Editing a nanobody against a DUF3572 family protein

The target is a DUF3572 family protein from Paracoccaceae, possibly a single domain of it.

Target sequence: MKNPGKPPVYGREAAETLGAQALEWLAGDPERLTGFLGASGLSPRELMTRASDPAILGAILDHLMTSDDLVMAFCDAMGLSYLAPQAARAVLPGGETWHWT

Starting nanobody, numbered sequentially along the chain: QVQLQESGGGLVQAGGSLRLSCTYSGQFAPFYPMGWFRQAPGKERETVATITPVLRTTQYADAVKGRFTISRDNAKDTVYLEMNSLKPEDTAVYYCASWYYDSSGRERYNWGQGTQVTVSS

The predicted pose of the binder on its target:
């Protein structure tokens, strides 16, 4: 009964789009937005100024993935595989450095 | 606290054009979806056009597709409605709005005061 699907494959543009969708979803709920601002240390103005920056979009995806509840709520809202944020994160700046041995 | 202020309404002949502007303020306003709504006398308020804050994804009522264009410029803290090929049935008070979701998941709207658009034949 082990039939895991393959992770979705993201190009850079699709990953940036997913990151932007995540930011919009997060910001639509002020408590979720405040949580990211607190965790990141960014002001609201700094975040909006850099909202199209791929490094910021990667940080948004990282933030979602710190909480199973948060990432699952996002994926459920968007109709996405639970593997999609991880796959998109991997192709944005800083995404390939977390597995060093 | 989001504050919204419309401008650009007025009287115009059928077939004419108007551009509505809505300036917004508030620390979170740039992150909220925004839109234009309208209410004709004796009718309920209806959605005209909406735009998302980051991707700038737009939606339009069927009655205005191809004639109206919503756009957003966060550097100027402004959302616009370009209205072309105006018809008498477009006559209404036009409202700018933004919204967010509260902790119970309910939409919370912030409304401007409205601007009158009157289209004469």
């Amino acid at each position: 009964m082990k039939n895991p699907g393959k992770p979705p494959v993201y190009g850079r543009e699709a990953a940036e789009t997913l990151g932007a969708q995540a930011l919009e979803w997060l910001a639509g709920d002020p408590e979720r937005l405040t949580g990211f601002l607190g965790a990141s240390g960014l002001s609201p103005r700094e975040l909006m100024t850099r909202a199209s920056d791929p490094a910021i979009l990667g940080a948004i995806l990282d933030h979602l993935m710190t909480s199973d509840d948060l990432v699952m709520a996002f994926c459920d809202a968007m109709g996405l595989s639970y593997l999609a944020p991880q796959a998109a994160r991997a192709v944005l700046p800083g995404g390939e450095t977390w597995h060093w041995t | 606290q989001v504050q919204l202020q419309e401008s650009g309404g007025g009287l115009v002949q059928a077939g004419g054009s108007l551009r509505l502007s809505c300036t917004y303020s508030g620390q979170f306003a740039p992150f909220y979806p925004m839109g234009w709504f309208r209410q004709a006398p004796g009718k309920e308020r209806e959605t005209v056009a909406t735009i998302t804050p980051v991707l700038r994804t737009t939606q339009y009522a069927d009655a205005v597709k191809g004639r109206f264009t919503i756009s957003r410029d966060n550097a100027k803290d402004t959302v616009y409605l370009e209205m072309n090929s105006l018809k008498p049935e477009d006559t209404a008070v036009y409202y700018c709005a933004s919204w967010y979701y509260d902790s119970s998941g309910r939409e919370r709207y912030n409304w401007g005061q409205g601007t009158q658009v009157t289209v004469s034949s």

All structures here are computed, and every statement about binding is a prediction drawn from them, with nothing measured.

Round 1 makes Q27→Y/P53→R in the binder. Q27, in CDR1, only grazes target P44, while P53, in CDR2, rests against target E24. The variant scores far below the starting design and cannot be placed reliably on the target. Arginine might seem a natural partner for glutamate, but replacing proline also frees the backbone and adds bulk. That could disturb CDR2, although Q27→Y may share the blame.

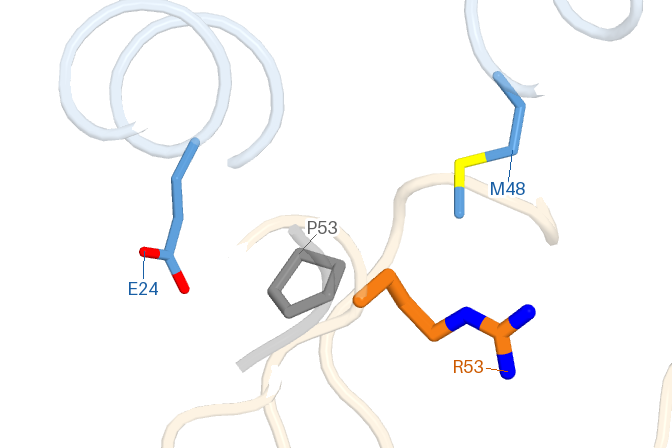
The binder's P53→R edit near target E24 and M48, with the old side chain gray, the new one orange and target residues blue. The close-ups each come from a single predicted structure, whose polar contacts are dashed; only those that persist from model to model count as bonds in the text.

Round 2 tries F28→V/P30→G, both in CDR1. The binder's F28 lies against target L33, L37 and P44, and its P30 against target M48. The result is a predicted loss. V28 keeps L33 and P44 but no longer reaches L37, and G30 hardly meets M48. Both edits remove nonpolar surface, which probably costs more than a new hydrogen bond from binder N74 to the backbone at the target R45 contact can repay.

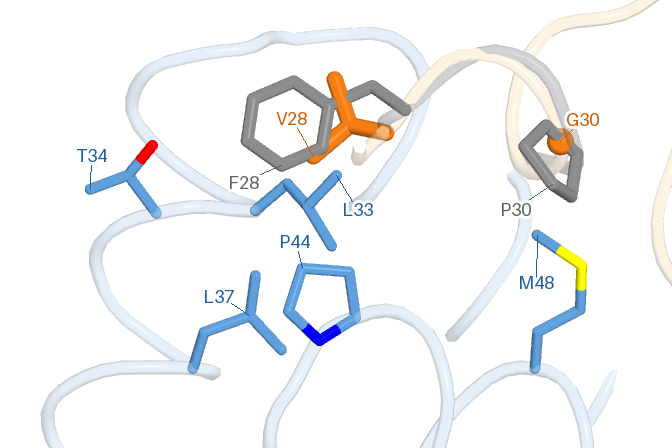
Binder edits F28→V/P30→G with target L33, T34, L37, P44 and M48.

Round 3 brings P53→Y/R56→W to CDR2. Binder P53 sits against target E24, which binder R56 only brushes. Computed binding goes down sharply, and no dependable model of the complex emerges. The added aromatic rings may crowd the loop where it meets the helix. As in round 1, the proline is lost alongside another edit, so its role is suggested but unproven.

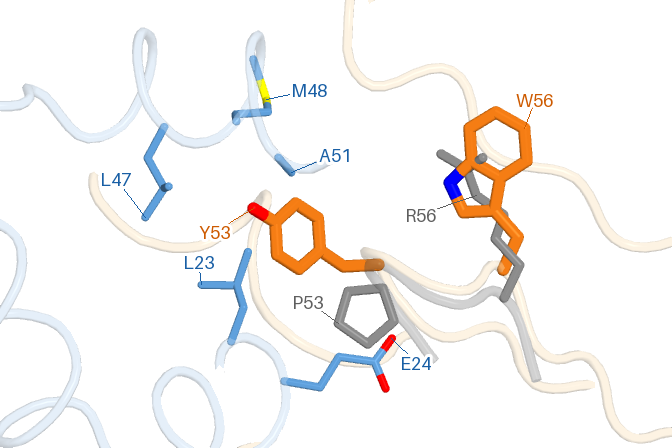
Binder edits P53→Y/R56→W with target L23, E24, L47, M48 and A51.

Round 4 tests F28→W alone, at the binder ring that covers target L33, L37 and P44. This is predicted to destabilize the complex severely, leaving the binder's placement uncertain. Tryptophan is also aromatic and largely nonpolar, so shape is the likely problem: its fused rings may be too wide for the space that phenylalanine fills.

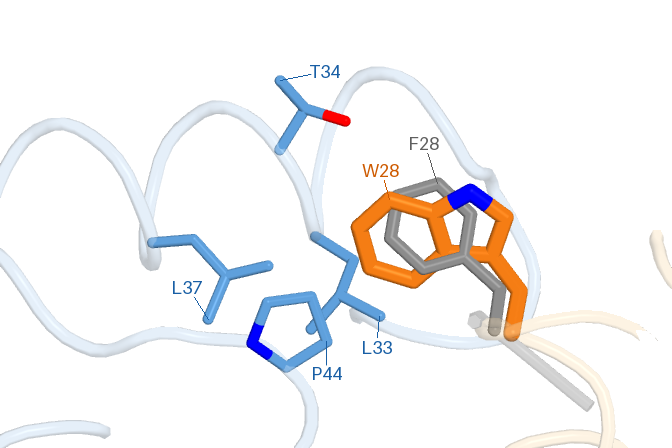
The binder's F28→W edit among target L33, T34, L37 and P44.

Round 5 makes P30→E, replacing the CDR1 proline that touches target M48. The variant scores above the starting design and becomes the running best. E30 still lies against M48, as the methylene groups of a glutamate allow. Its charge may suit the neighborhood of target R45, or the loop may settle better without proline. No new salt bridge appears, however, and the contacts leave the gain unexplained.

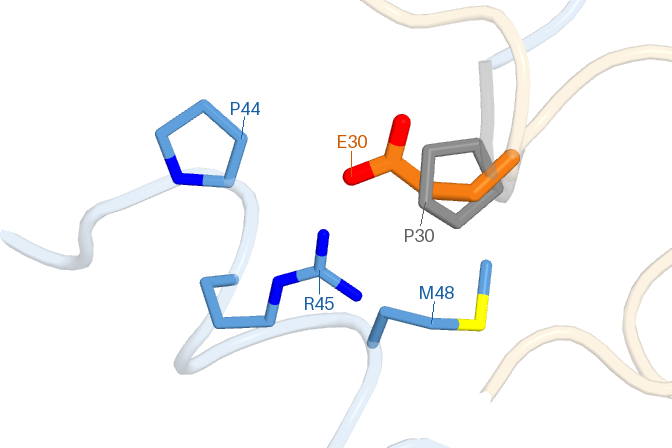
The binder's P30→E edit beside target P44, R45 and M48.

Round 6 moves to CDR3 with Y100→S/Y101→R. Binder Y100 leans on target P30, while Y101 touches target G28 and forms a backbone-to-backbone hydrogen bond with it. Computed binding stays about level, and the edits are not kept. S100 only skims G28, but R101 preserves the hydrogen bond. A main-chain bond can survive a change of side chain, which may be why this part of the loop tolerates losing both rings.

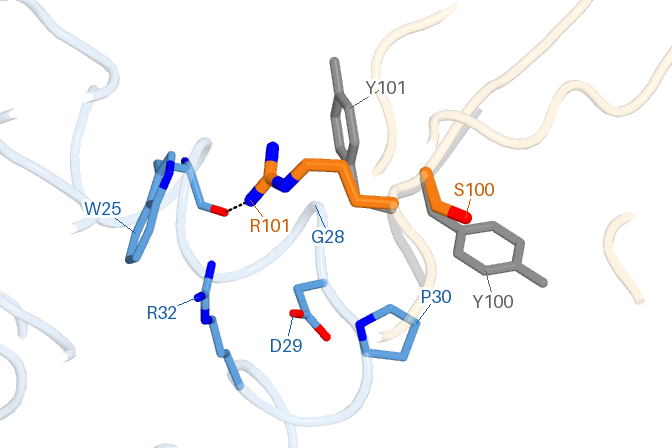
Binder edits Y100→S/Y101→R with target W25, G28, D29, P30 and R32.

Round 7 combines E30→S/S103→T. Binder E30 contacts target M48, and S103, in CDR3, makes slight contact with target E31. The pair scores below the running best. S30 still reaches M48 and T103 sits more firmly against E31, so the contacts offer no clear explanation. Giving up the length and charge of glutamate would fit round 5, but the threonine could also be responsible.

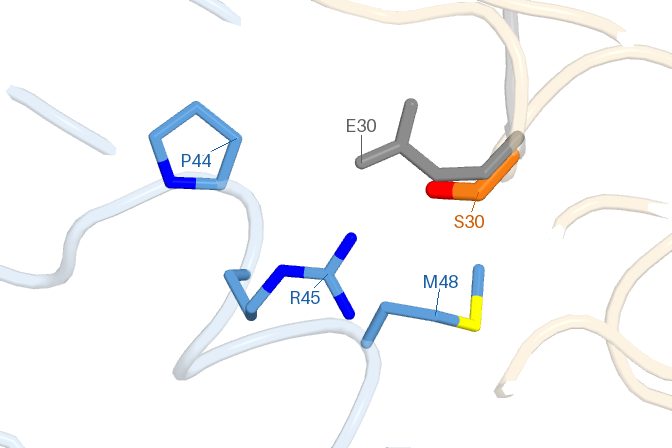
The binder's E30→S edit near target P44, R45 and M48.

Round 8 introduces F31→M/T52→V. The binder's F31, in CDR1, nestles among target A27, L33, P44, L47 and M48, and its T52, in CDR2, hydrogen-bonds to target E24. A large predicted loss follows, with no trustworthy binding arrangement. Methionine trades a rigid ring for a flexible chain, and valine resembles threonine in shape but lacks the hydroxyl. Either change could plausibly undo the fit.

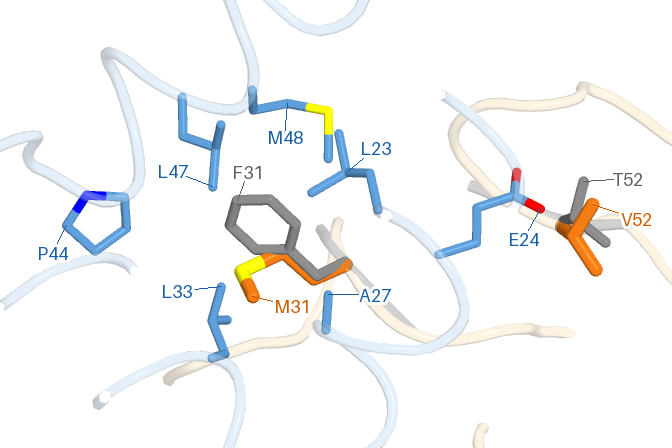
Binder edits F31→M/T52→V, laid onto the earlier design's pose, with target L23, E24, A27, L33, P44, L47 and M48.

Round 9 pairs V54→N/Y101→L. Binder V54, in CDR2, touches target A20, L23, E24 and A51 and hydrogen-bonds to E24 through its backbone, while Y101 makes the backbone bond to target G28. The variant falls far below the running best in predicted binding, and its position on the target is unresolved. Since position 101 accepted arginine in round 6, suspicion falls mainly on the asparagine, whose polar amide would face a largely nonpolar surface.

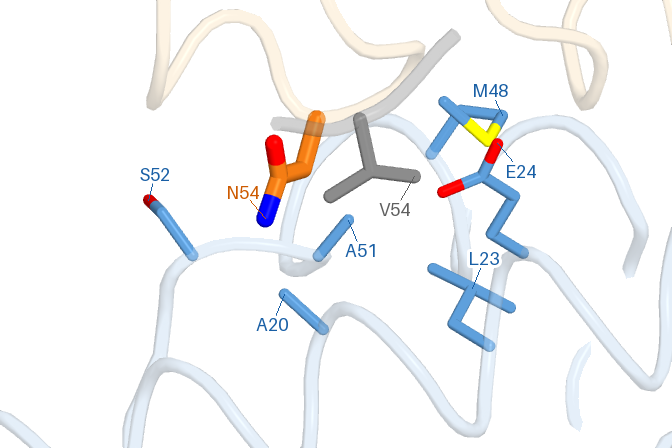
The binder's V54→N edit with target A20, L23, E24, M48, A51 and S52.

Round 10 applies T52→S/L55→F in CDR2. Binder T52 hydrogen-bonds to target E24. Binder L55 lies along target T17, A20, Q21 and E24, with its own backbone bond to E24. Together the edits are predicted to destabilize the complex greatly, and no reliable pose remains. Serine keeps a hydroxyl but loses the methyl that may orient it, and phenylalanine may be too bulky against the helix. Their effects cannot be separated.

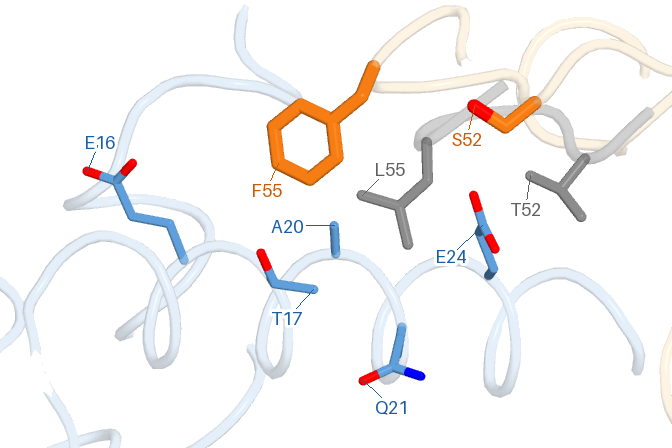
Binder edits T52→S/L55→F with target E16, T17, A20, Q21 and E24.

Round 11 makes E30→W/T52→Y, changing the binder residue against target M48 and the one whose hydroxyl bonds to target E24. Computed binding drops steeply, and the modeled placement cannot be trusted. Tyrosine carries its hydroxyl much farther from the backbone than threonine does, so it probably cannot make the same bond. The large ring at position 30 may add to the trouble.

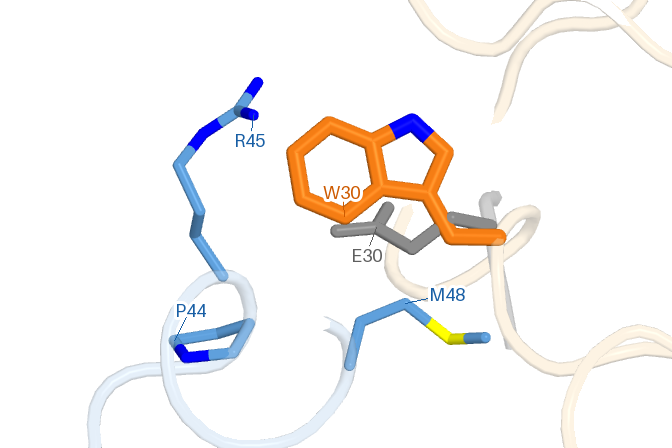
The binder's E30→W edit beside target P44, R45 and M48.

Round 12 tests L55→N by itself, at the binder leucine lying along target T17, A20, Q21 and E24. It scores far below the running best and yields no well-defined complex. Asparagine is close to leucine in size and could in principle keep the backbone bond to E24. The loss therefore suggests that this stretch of helix prefers a nonpolar side chain, despite its own glutamine and glutamate.

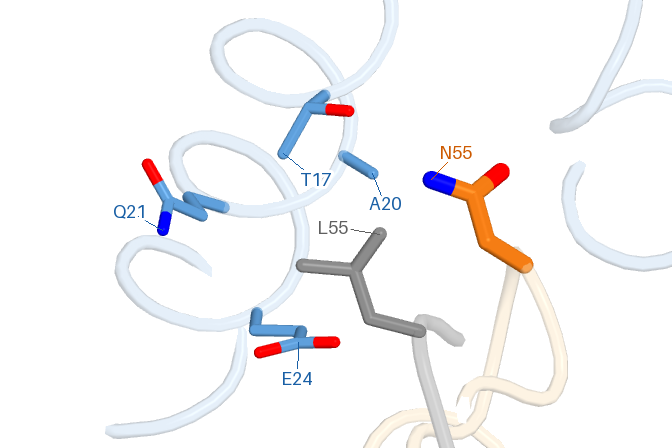
The binder's L55→N edit with target T17, A20, Q21 and E24.

Round 13 tries M34→V/G105→D, in CDR1 and CDR3 respectively. Neither original binder residue has a lasting contact with the target. The outcome is a predicted gain, and both edits join E30 in the running best. V34 stays out of the interface, while D105 comes close to target D29, a like-charge pairing that would ordinarily be unfavorable. The contacts do not account for the gain. A change in loop shape is possible, but neither edit can be credited alone.

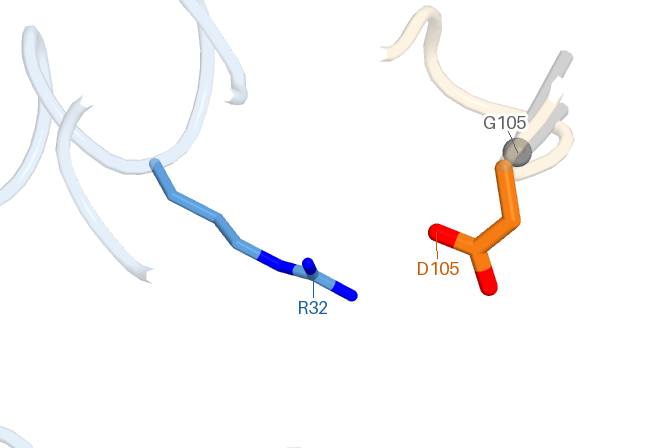
The binder's G105→D edit shown with target R32.

Round 14 makes L55→V/R108→Y. In the running best, binder L55 touches target A20, Q21 and E24, and R108, in CDR3, has no consistent target contact. Computed binding goes up, and both edits are carried forward. V55 retains those contacts and the backbone bond to E24, while Y108 remains off the target. Binder T52 now also presses against E24, and Y101 rests on target G28 and hydrogen-bonds to the backbone of target W25, although V54 loses target A51. The loops seem to settle slightly differently, through either edit or both. Valine's compatibility fits the nonpolar preference inferred in round 12.

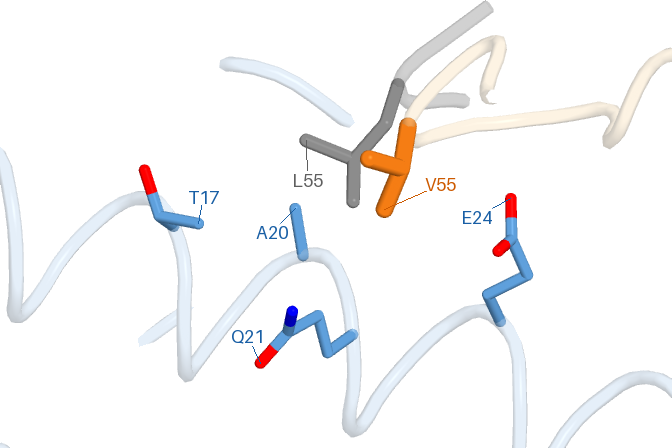
The binder's L55→V edit with target T17, A20, Q21 and E24.

Round 15 changes only Y32→V, at a CDR1 tyrosine that lies against target G28. This brings a large predicted loss. V32 makes no sustained target contact, and binder T52 loses its close packing against target E24. Glycine leaves a flat patch of backbone exposed, which a ring can cover and valine probably cannot reach. The effect at T52 suggests that the tyrosine also helps hold the binder in position.

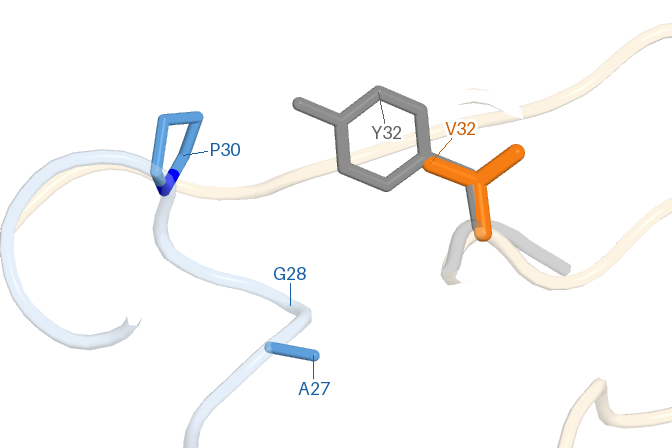
The binder's Y32→V edit with target A27, G28 and P30.

Round 16 tests F28→Y, where the binder's ring now touches target P30, L33, L37 and P44. Predicted binding is essentially unchanged, so the running best keeps F28. Y28 retains these contacts and adds a hydrogen bond to target T34, while contact with target L23 passes from binder V54 to F31. The new bond may merely repay the cost of taking the hydroxyl out of water. Compared with round 4, the site appears to accept a longer ring system more readily than a wider one.

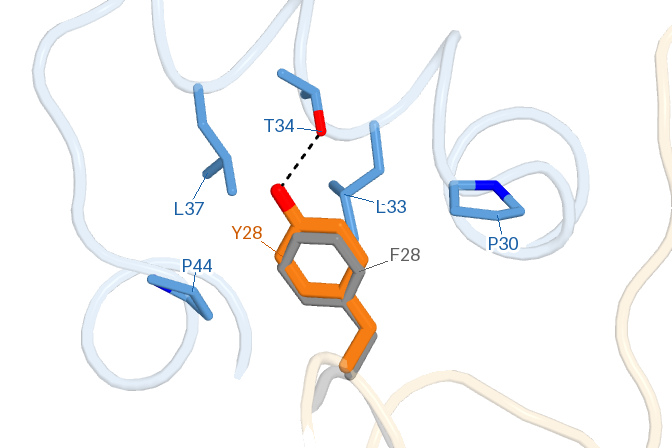
The binder's F28→Y edit with target P30, L33, T34, L37 and P44.

Round 17 combines F28→Y/T52→N. Binder F28 covers target P30, L33, L37 and P44, and T52 both touches and hydrogen-bonds to target E24. The variant scores far below the running best, with no credible placement on the target. Because F28→Y alone was neutral, T52→N is the likely cause. Asparagine can donate hydrogen bonds, but its reach and shape differ from threonine's, and this position seems to demand a precise geometry.

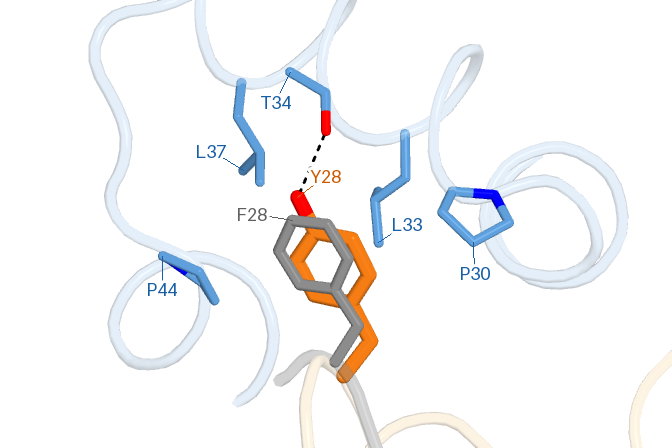
The binder's F28→Y edit, drawn with target P30, L33, T34, L37 and P44.

The best design overall comes from round 14 and carries P30→E/M34→V/L55→V/G105→D/R108→Y. It scores far above the start, and its interface is predicted with confidence.

Final sequence: QVQLQESGGGLVQAGGSLRLSCTYSGQFAEFYPVGWFRQAPGKERETVATITPVVRTTQYADAVKGRFTISRDNAKDTVYLEMNSLKPEDTAVYYCASWYYDSSDREYYNWGQGTQVTVSS

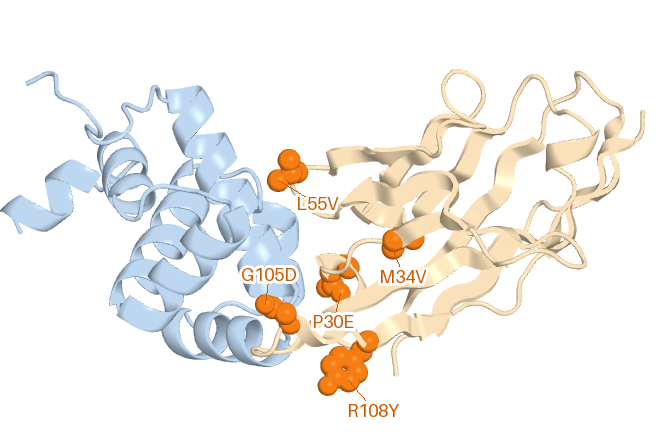
The whole final complex, with the target pale blue, the binder pale orange and the side chains that differ from the start as orange spheres.

The predictions favor a binder that covers the target's nonpolar helical surface with CDR1 rings. Position 28 suits phenylalanine or tyrosine against target P30, L33, L37 and P44, but not tryptophan. F31 is worth keeping among target A27, L33, P44, L47 and M48, though it was never changed alone, and Y32 matters over target G28. Beside target M48, glutamate is preferred to proline at binder position 30.

In CDR2, the modeled interface centers on target E24, which takes hydrogen bonds from binder T52 and the backbones of positions 54 and 55. The predictions favor threonine at 52, proline at 53 and compact nonpolar side chains at 54 and 55, facing target A20 and its neighbors. Every variant that replaced T52 or P53 lost heavily, though always with a second edit present. Bulky rings in this loop and asparagine at 52, 54 or 55 are best avoided.

CDR3 appears more forgiving, with the backbone bond from position 101 to target G28 surviving a change of side chain. V34, D105 and Y108 belong to the favored design, but their separate contributions are unknown. Overall, the predictions favor preserving the close fit of CDR1 and CDR2 and seeking gains around its edges.